# Shaping a minibinder for nicotinamide-nucleotide adenylyltransferase

The target is nicotinamide-nucleotide adenylyltransferase from Methanobrevibacter, an enzyme of NAD biosynthesis. Its site includes a polar region around Arg11, His16 and His19, a hydrophobic patch around Trp87, Pro106 and Leu107, and a stretch of loop and helix from Leu124 to Lys137.

Target sequence: MNKVRGILIGRMQPVHNGHMQIIDKILDEVDEIIIGIGSAQLSHEIKDPFTAGERILMMSQALAERDVDPSRYYIIPMQDINFNAIWVAHVKMITPPFSIVYSGNPLVKQLFSEEGFEVRQPPLYDRLHLSGTEVRKRILNDDNWQELVPDATVKILNEINGVNRLKNLSVKEISDI

The starting binder, 66 residues long: FRLTKEQVRRLFANPAFRQAMQEYMRQNGITGEDIRDLYRDFKRMYGPDGDDDDFLAYLFDKLFDD

Here is the predicted structure of the unmutated complex.
């Protein structure tokens, strides 16, 4: 019996509750989900503070908190490819076969549609208030970022001193030294 | 999916992309007022150092590259 697999690609900077809600809905429609950790080569930058390994850990622990069966997902880091025309081929090379792509990003949708994939809009969630950009903004402002993310993300950020990392990346001149 | 400021500027200048963005906004209930609110947040965070291309990059990251 052939498994129906969907793919969701996101930067996960960091993993937040919006990602987990989308994944739950996708698993209602497919047998397995491929969770692509996008821009896996990037870390320690203001827009991309966390490594791919840190994001994989956040995701795996967040899935475990939700009792998601480990046999139903793959977590695969995916680097950017400078040539968009070959990016889809790269994704296909490093993943199990999939037939459904879940993306709201118009560029991602275009690239996969050109290769003949079915592309579905992920379930609508409060993108303006539940996004990696908002989480990072709240961290920098000492606002309640913890309410936007799984407990796993909070735990991992504490373990890696992730709040301090992001704050240091945002300062061109260190005024607190 | 990392893009440079120039790549983002070119993407937003593309009529096909702008059409896709409008459809995305409609599907997600994102209004022009929401975009203006994001711009105010952006200017509050980045001040005079943030130009229009920086805003487009911020907007792309906020809406699409999550």
């Amino acid at each position: 019996m052939n498994k129906v697999r969907g793919i969701l690609i996101g930067r996960m900077q960091p993993v937040h509750n919006g990602h987990m809600q989308i994944i739950d809905k996708i698993l209602d429609e497919v047998d397995e989900i491929i969770i692509g950790i996008g821009s896996a080569q990037l870390s320690h930058e203001i827009k991309d503070p966390f490594t791919a390994g840190e994001r994989i850990l956040m995701m795996s622990q967040a899935l475990a908190e939700r009792d998601v069966d480990p046999s139903r997902y793959y977590i695969i880091p995916m680097q950017d490819i400078n040539f968009n025309a070959i990016w889809v081929a790269h994704v296909k090379m490093i993943t199990p076969p999939f037939s459904i792509v879940y993306s709201g990003n118009p560029l991602v949708k275009q690239l996969f549609s050109e290769e003949g994939f079915e592309v579905r809009q992920p379930p609508l969630y409060d993108r303006l208030h539940l996004s990696g950009t908002e989480v990072r903004k709240r961290i920098l402002n000492d606002d309640n970022w913890q309410e936007l993310v799984p407990d796993a993300t909070v735990k991992i950020l504490n373990e890696i001193n992730g709040v301090n990392r992001l704050k240091n990346l945002s300062v061109k001149e260190i005024s607190d030294i | 999916f990392r893009l440079t400021k120039e790549q983002v500027r070119r993407l937003f200048a593309n009529p096909a992309f702008r059409q896709a963005m409008q459809e995305y906004m409609r599907q997600n209930g994102i209004t022009g007022e929401d975009i203006r609110d994001l711009y105010r947040d952006f200017k509050r965070m980045y001040g005079p150092d943030g130009d229009d291309d920086d805003f487009l990059a911020y907007l792309f990251d906020k809406l699409f590259d999550d």

All structures and outcomes here come from computational predictions of the interface, not from measurements. Each step mutates the working design, the best one so far, and is compared with it.

## The binder's fourth helix and its two ends

What does F60Y do in the binder's fourth helix? It is predicted to improve binding and enters the working design. Phe60 only grazes the target's Asn105, whereas tyrosine hydrogen-bonds to it. The added hydroxyl probably helps by giving that amide a polar partner while preserving the ring.

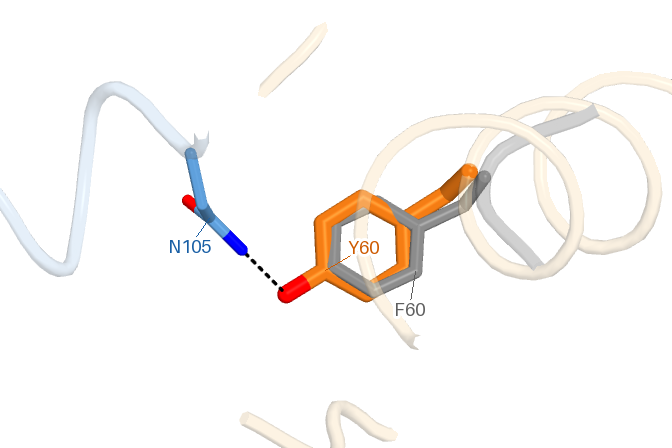
F60Y beside the target's Asn105, with the old side chain in gray, the new one in orange and target residues in blue. The close-ups each come from a single predicted structure, whose polar contacts are dashed; the text goes by what most predictions agree on, which may be fewer bonds.

How do L63V, in the same helix, and D66E, at the C-terminus, fare together? They score far below the working design and are dropped. Asp66 hydrogen-bonds with the target's Arg11, Met12, His16, His19 and Gly132 and forms a salt bridge with Arg127. Glu66 keeps only the His19 bond and adds one to the target's Gly104, suggesting that the longer acid fits poorly. Val63 also loses a backbone hydrogen bond to Arg127, so the blame may be shared.

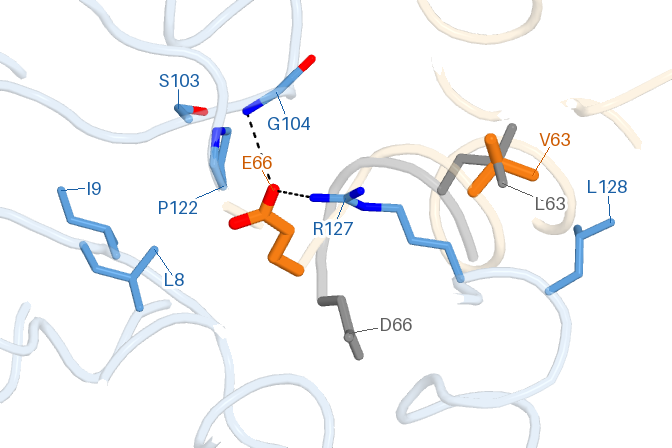
L63V and D66E, with target residues including Gly104, Arg127 and Leu128.

What about F64I, at the end of that helix? The predicted effect is negative, so Phe64 stays. It lies against the target's Gly104, Asn105 and Pro106, with its backbone hydrogen-bonded to Asn105. Isoleucine retains only the packing against Asn105, perhaps because a side chain that branches so near the backbone sits awkwardly here.

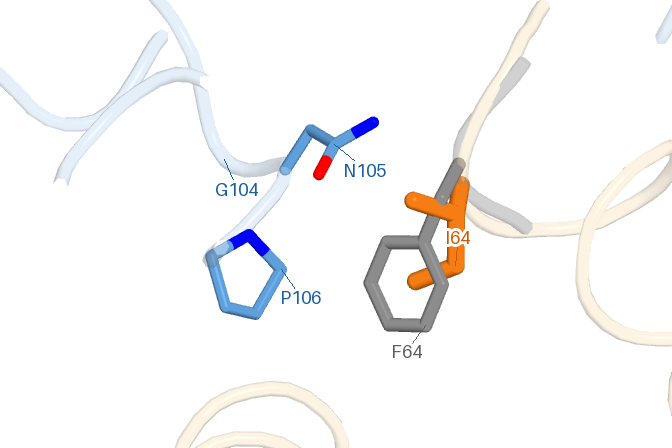
F64I next to the target's Gly104, Asn105 and Pro106.

What happens with F1W at the N-terminus and D61L in the fourth helix? The pair is predicted to diminish binding and is set aside. Trp1 touches the same largely hydrophobic patch as Phe1. Leu61 rests against the target's Arg11 and Lys47 but gives up aspartate's salt bridges to Arg11 and Arg136 and its hydrogen bond to Thr133. Losing charge in this basic region is a plausible cause, though neither mutation is tested alone.

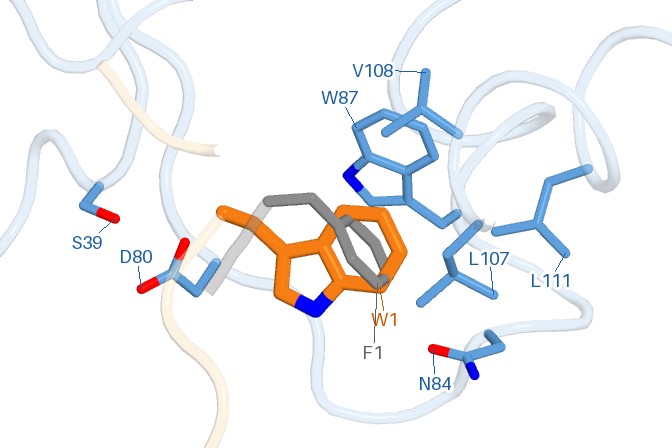
F1W among target residues including Asn84, Trp87 and Leu107.

## The binder's central helices and tail

How does the design respond to D41S in the third helix and Y60T in the fourth? The predicted effect is strongly negative, and neither is kept. Beforehand, Asp41 forms a salt bridge with the target's Lys137, and Tyr60 bonds to its Asn105. The mutant cannot be placed reliably on the target, leaving no new contacts to interpret.

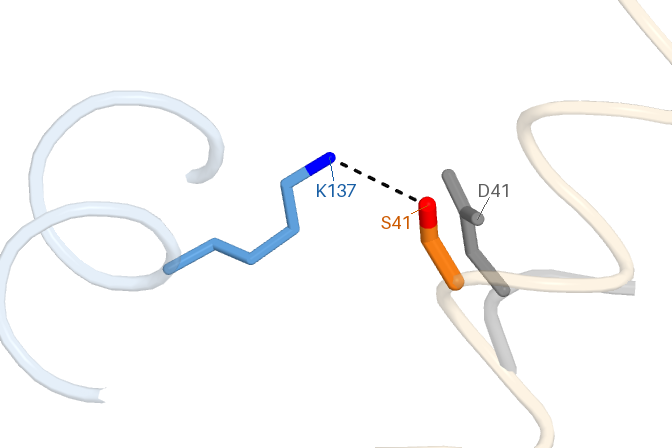
D41S, shown with the target's Lys137.

What comes of F64Y and D65E, where the fourth helix meets the tail? Together they are predicted to impair binding, and both are discarded. Tyr64 preserves phenylalanine's packing but loses the backbone bond to the target's Asn105. Glu65 keeps the salt bridge to the target's Arg11 and adds one to Arg136, while the binder's Phe1 loses part of its patch. Extra polar contacts apparently fail to offset these losses.

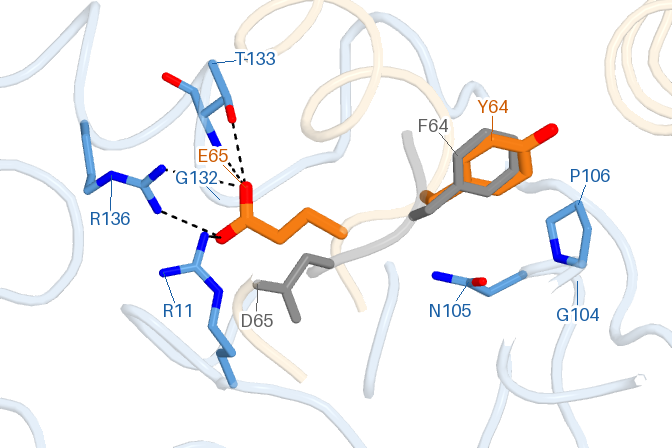
F64Y and D65E, with target residues including Arg11, Asn105 and Arg136.

Where does L38F, in the third helix, leave things? It scores about level with the working design, so Leu38 remains. The larger ring turns a glancing contact with the target's Leu128 into real packing, but the binder's Lys62 loses its hydrogen bond to that residue's backbone. Gains and losses may cancel.

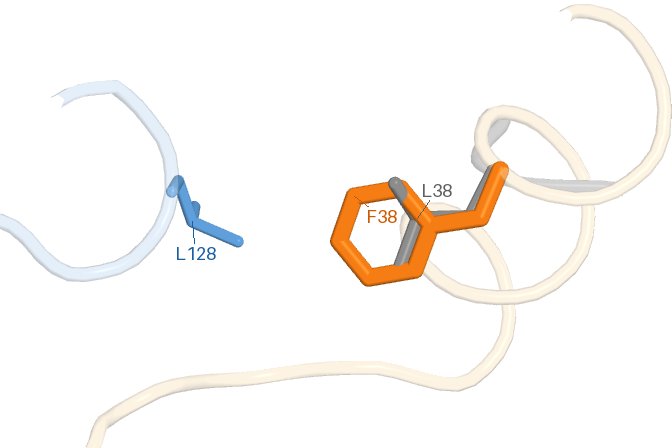
L38F beside the target's Leu128.

And F17Y with Q27S, both in the second helix? This variant scores below the working design and is dropped. Either ring at position 17 meets the target's Pro106, and Ser27 loses only a faint contact with its Gln121. These local changes explain little, although farther away the binder's hydrogen bonds from Lys62 to Ser131 and from Phe64 to Asn105 disappear.

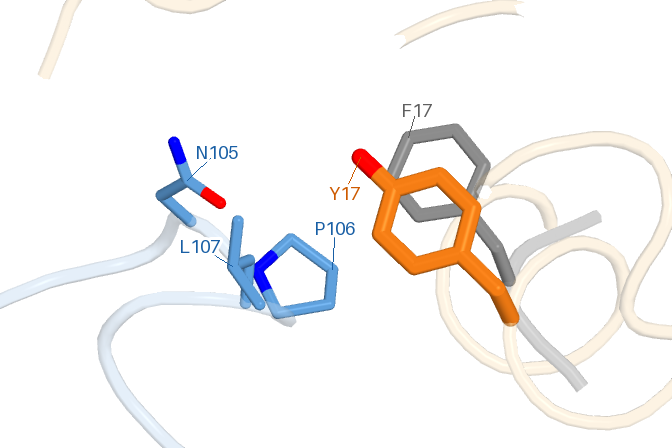
F17Y near the target's Asn105, Pro106 and Leu107.

What follows from A16R in the second helix and F64L in the fourth? The pair is predicted to boost binding, and both carry forward. Neither alanine nor arginine at position 16 makes a lasting target contact. Leu64 lets go of the target's Gly104 but, unlike isoleucine, keeps both the Pro106 packing and the backbone bond to Asn105. That may be why leucine fits, but the contacts do not explain the gain or show which mutation supplies it.

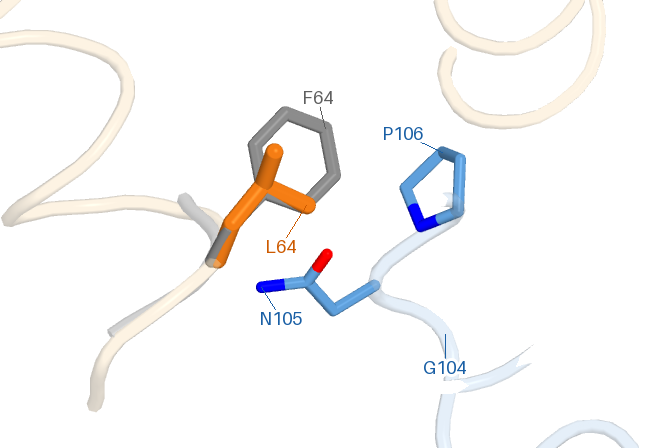
F64L next to the target's Gly104, Asn105 and Pro106.

## Around the target's Leu128 and its neighboring surfaces

What does reversing a charge with K62D do in the fourth helix? It is predicted to diminish binding and is not adopted. Lys62 lies against the target's Leu128 and Thr133, hydrogen-bonding to Ser131 and the Leu128 backbone. Asp62 bonds to Thr133 and Arg127 instead. It is probably too short to cover the same stretch, and its charge may suit the target's nearby Glu134 poorly.

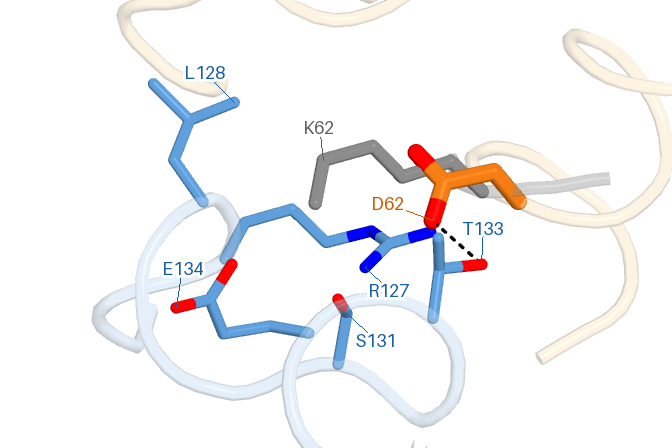
K62D among target residues including Leu128, Ser131, Thr133 and Glu134.

How much does D41G, in the third helix, matter? The predicted effect is roughly neutral, and Asp41 stays. Glycine removes the salt bridge to the target's Lys137 and offers no replacement, so that bridge looks dispensable. This hints that Y60T was the costlier partner of D41S.

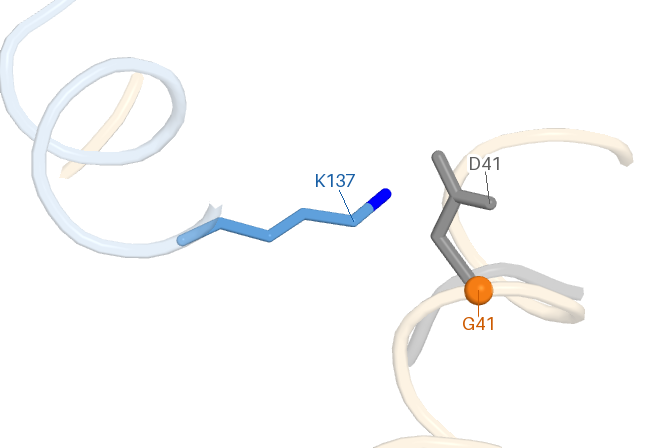
D41G, shown with the target's Lys137.

What if A20L in the second helix accompanies D66I in the tail? They are predicted to impair binding severely and are rejected. Leu20 touches the target's Pro106, as alanine does. Ile66 reaches the target's Leu8 and retains the backbone bond to His19, but loses the bonds to Arg11, Met12, His16 and Gly132. A hydrophobic group in this polar pocket is the likelier problem.

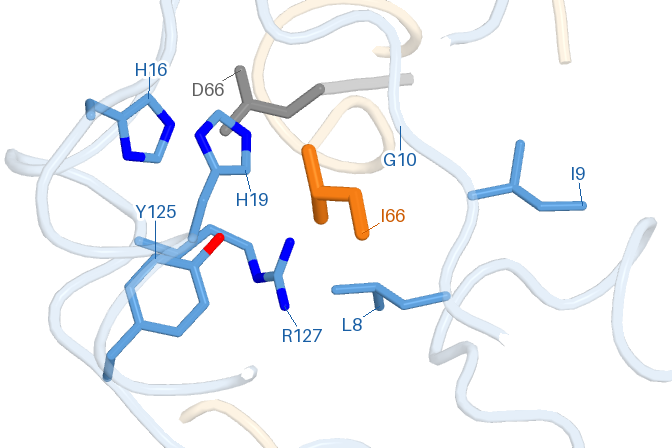
D66I among target residues including Leu8, His16 and His19.

How do the N-terminal F1M and the fourth helix's K62Y perform? They score above the working design and become part of it. Flexible Met1 covers the same patch as phenylalanine. Tyr62 maintains contact with the target's Leu128, Ser131 and Thr133, now packing against Ser131 and adding a hydrogen bond to Glu134. A ring with a polar tip seems suited to this mixed surface, though either mutation could supply the gain.

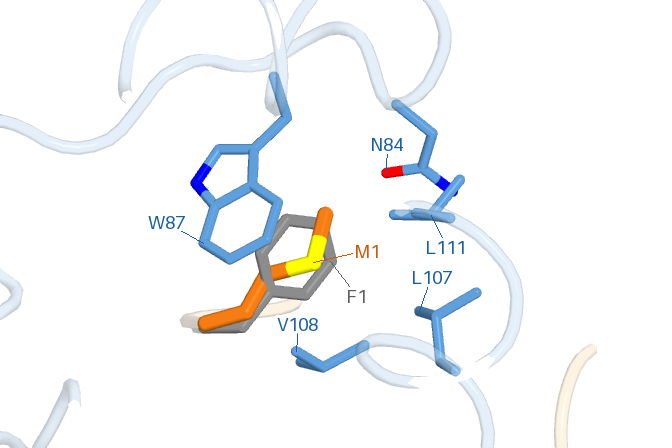
F1M with the target's Asn84, Trp87, Leu107, Val108 and Leu111.

## Beside the target's Gly104 and Asn105

What does removing a hydroxyl with Y24F do in the second helix? Predicted binding is essentially unchanged, so Tyr24 is retained. Both rings rest on the target's Gly104, and phenylalanine also touches Arg127. The hydroxyl appears to contribute little here.

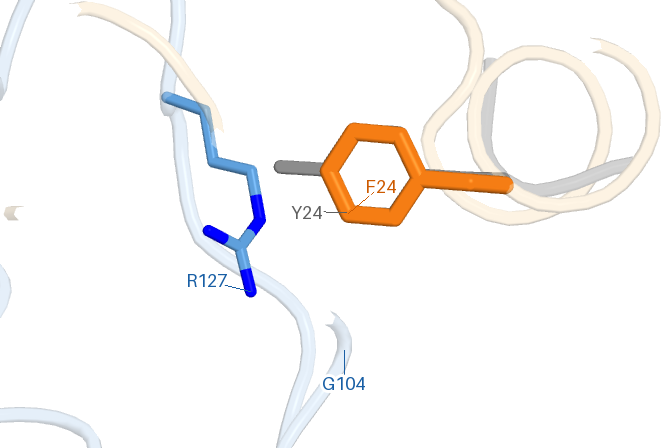
Y24F with the target's Gly104 and Arg127.

What results from D34L in the third helix and L64K in the fourth? The pair scores far below the working design and is discarded. Before the change, Asp34 touches the target's Leu128, and Leu64 sits against its Asn105 and Pro106. Afterward, no trustworthy arrangement of the complex emerges. A charge beside Pro106 may be costly, but there are no contacts to confirm this.

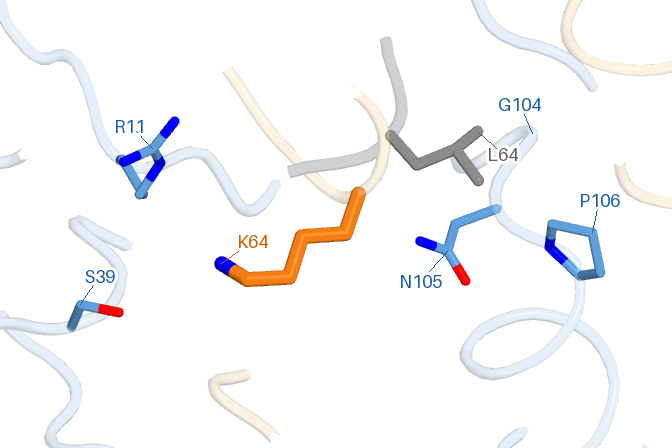
L64K, shown with target residues including Gly104, Asn105 and Pro106.

## The whole interface

The best design carries F1M, A16R, F60Y, K62Y and F64L, and it scores far above the start, with a confidently predicted interface.

Its sequence: MRLTKEQVRRLFANPRFRQAMQEYMRQNGITGEDIRDLYRDFKRMYGPDGDDDDFLAYLYDYLLDD

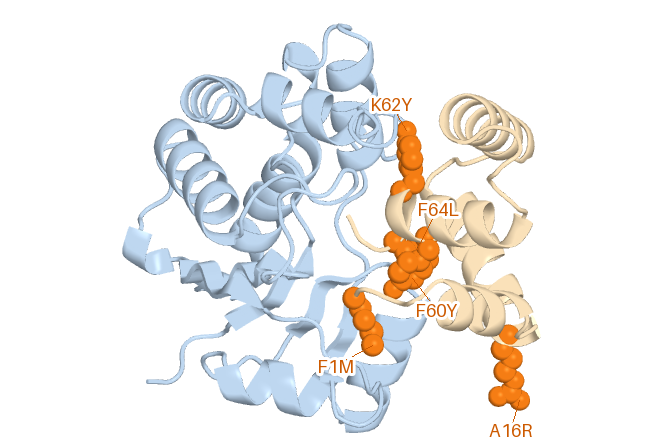
The final complex, with the target in pale blue, the binder in pale orange and side chains that differ from the start as orange spheres.

The predictions favor a binder that brings acids to the target's basic, polar region: Asp65 at Arg11, Asp66 near His16 and His19, and probably Asp61 too. Around the target's Asn105 and Pro106, they favor a hydrogen-bonding tyrosine at binder position 60 and leucine or phenylalanine at 64. Methionine or phenylalanine at position 1 suits the target's Trp87 patch, while position 62 appears to need a long side chain that both packs and donates hydrogen bonds. Binder positions 24, 38 and 41 tolerate the mutations tried.

The clearest things to avoid are isoleucine at 64 and aspartate at 62. With less certainty, since they come from paired mutations, the predictions also warn against threonine at 60, lysine at 64, and a longer or hydrophobic replacement for Asp66.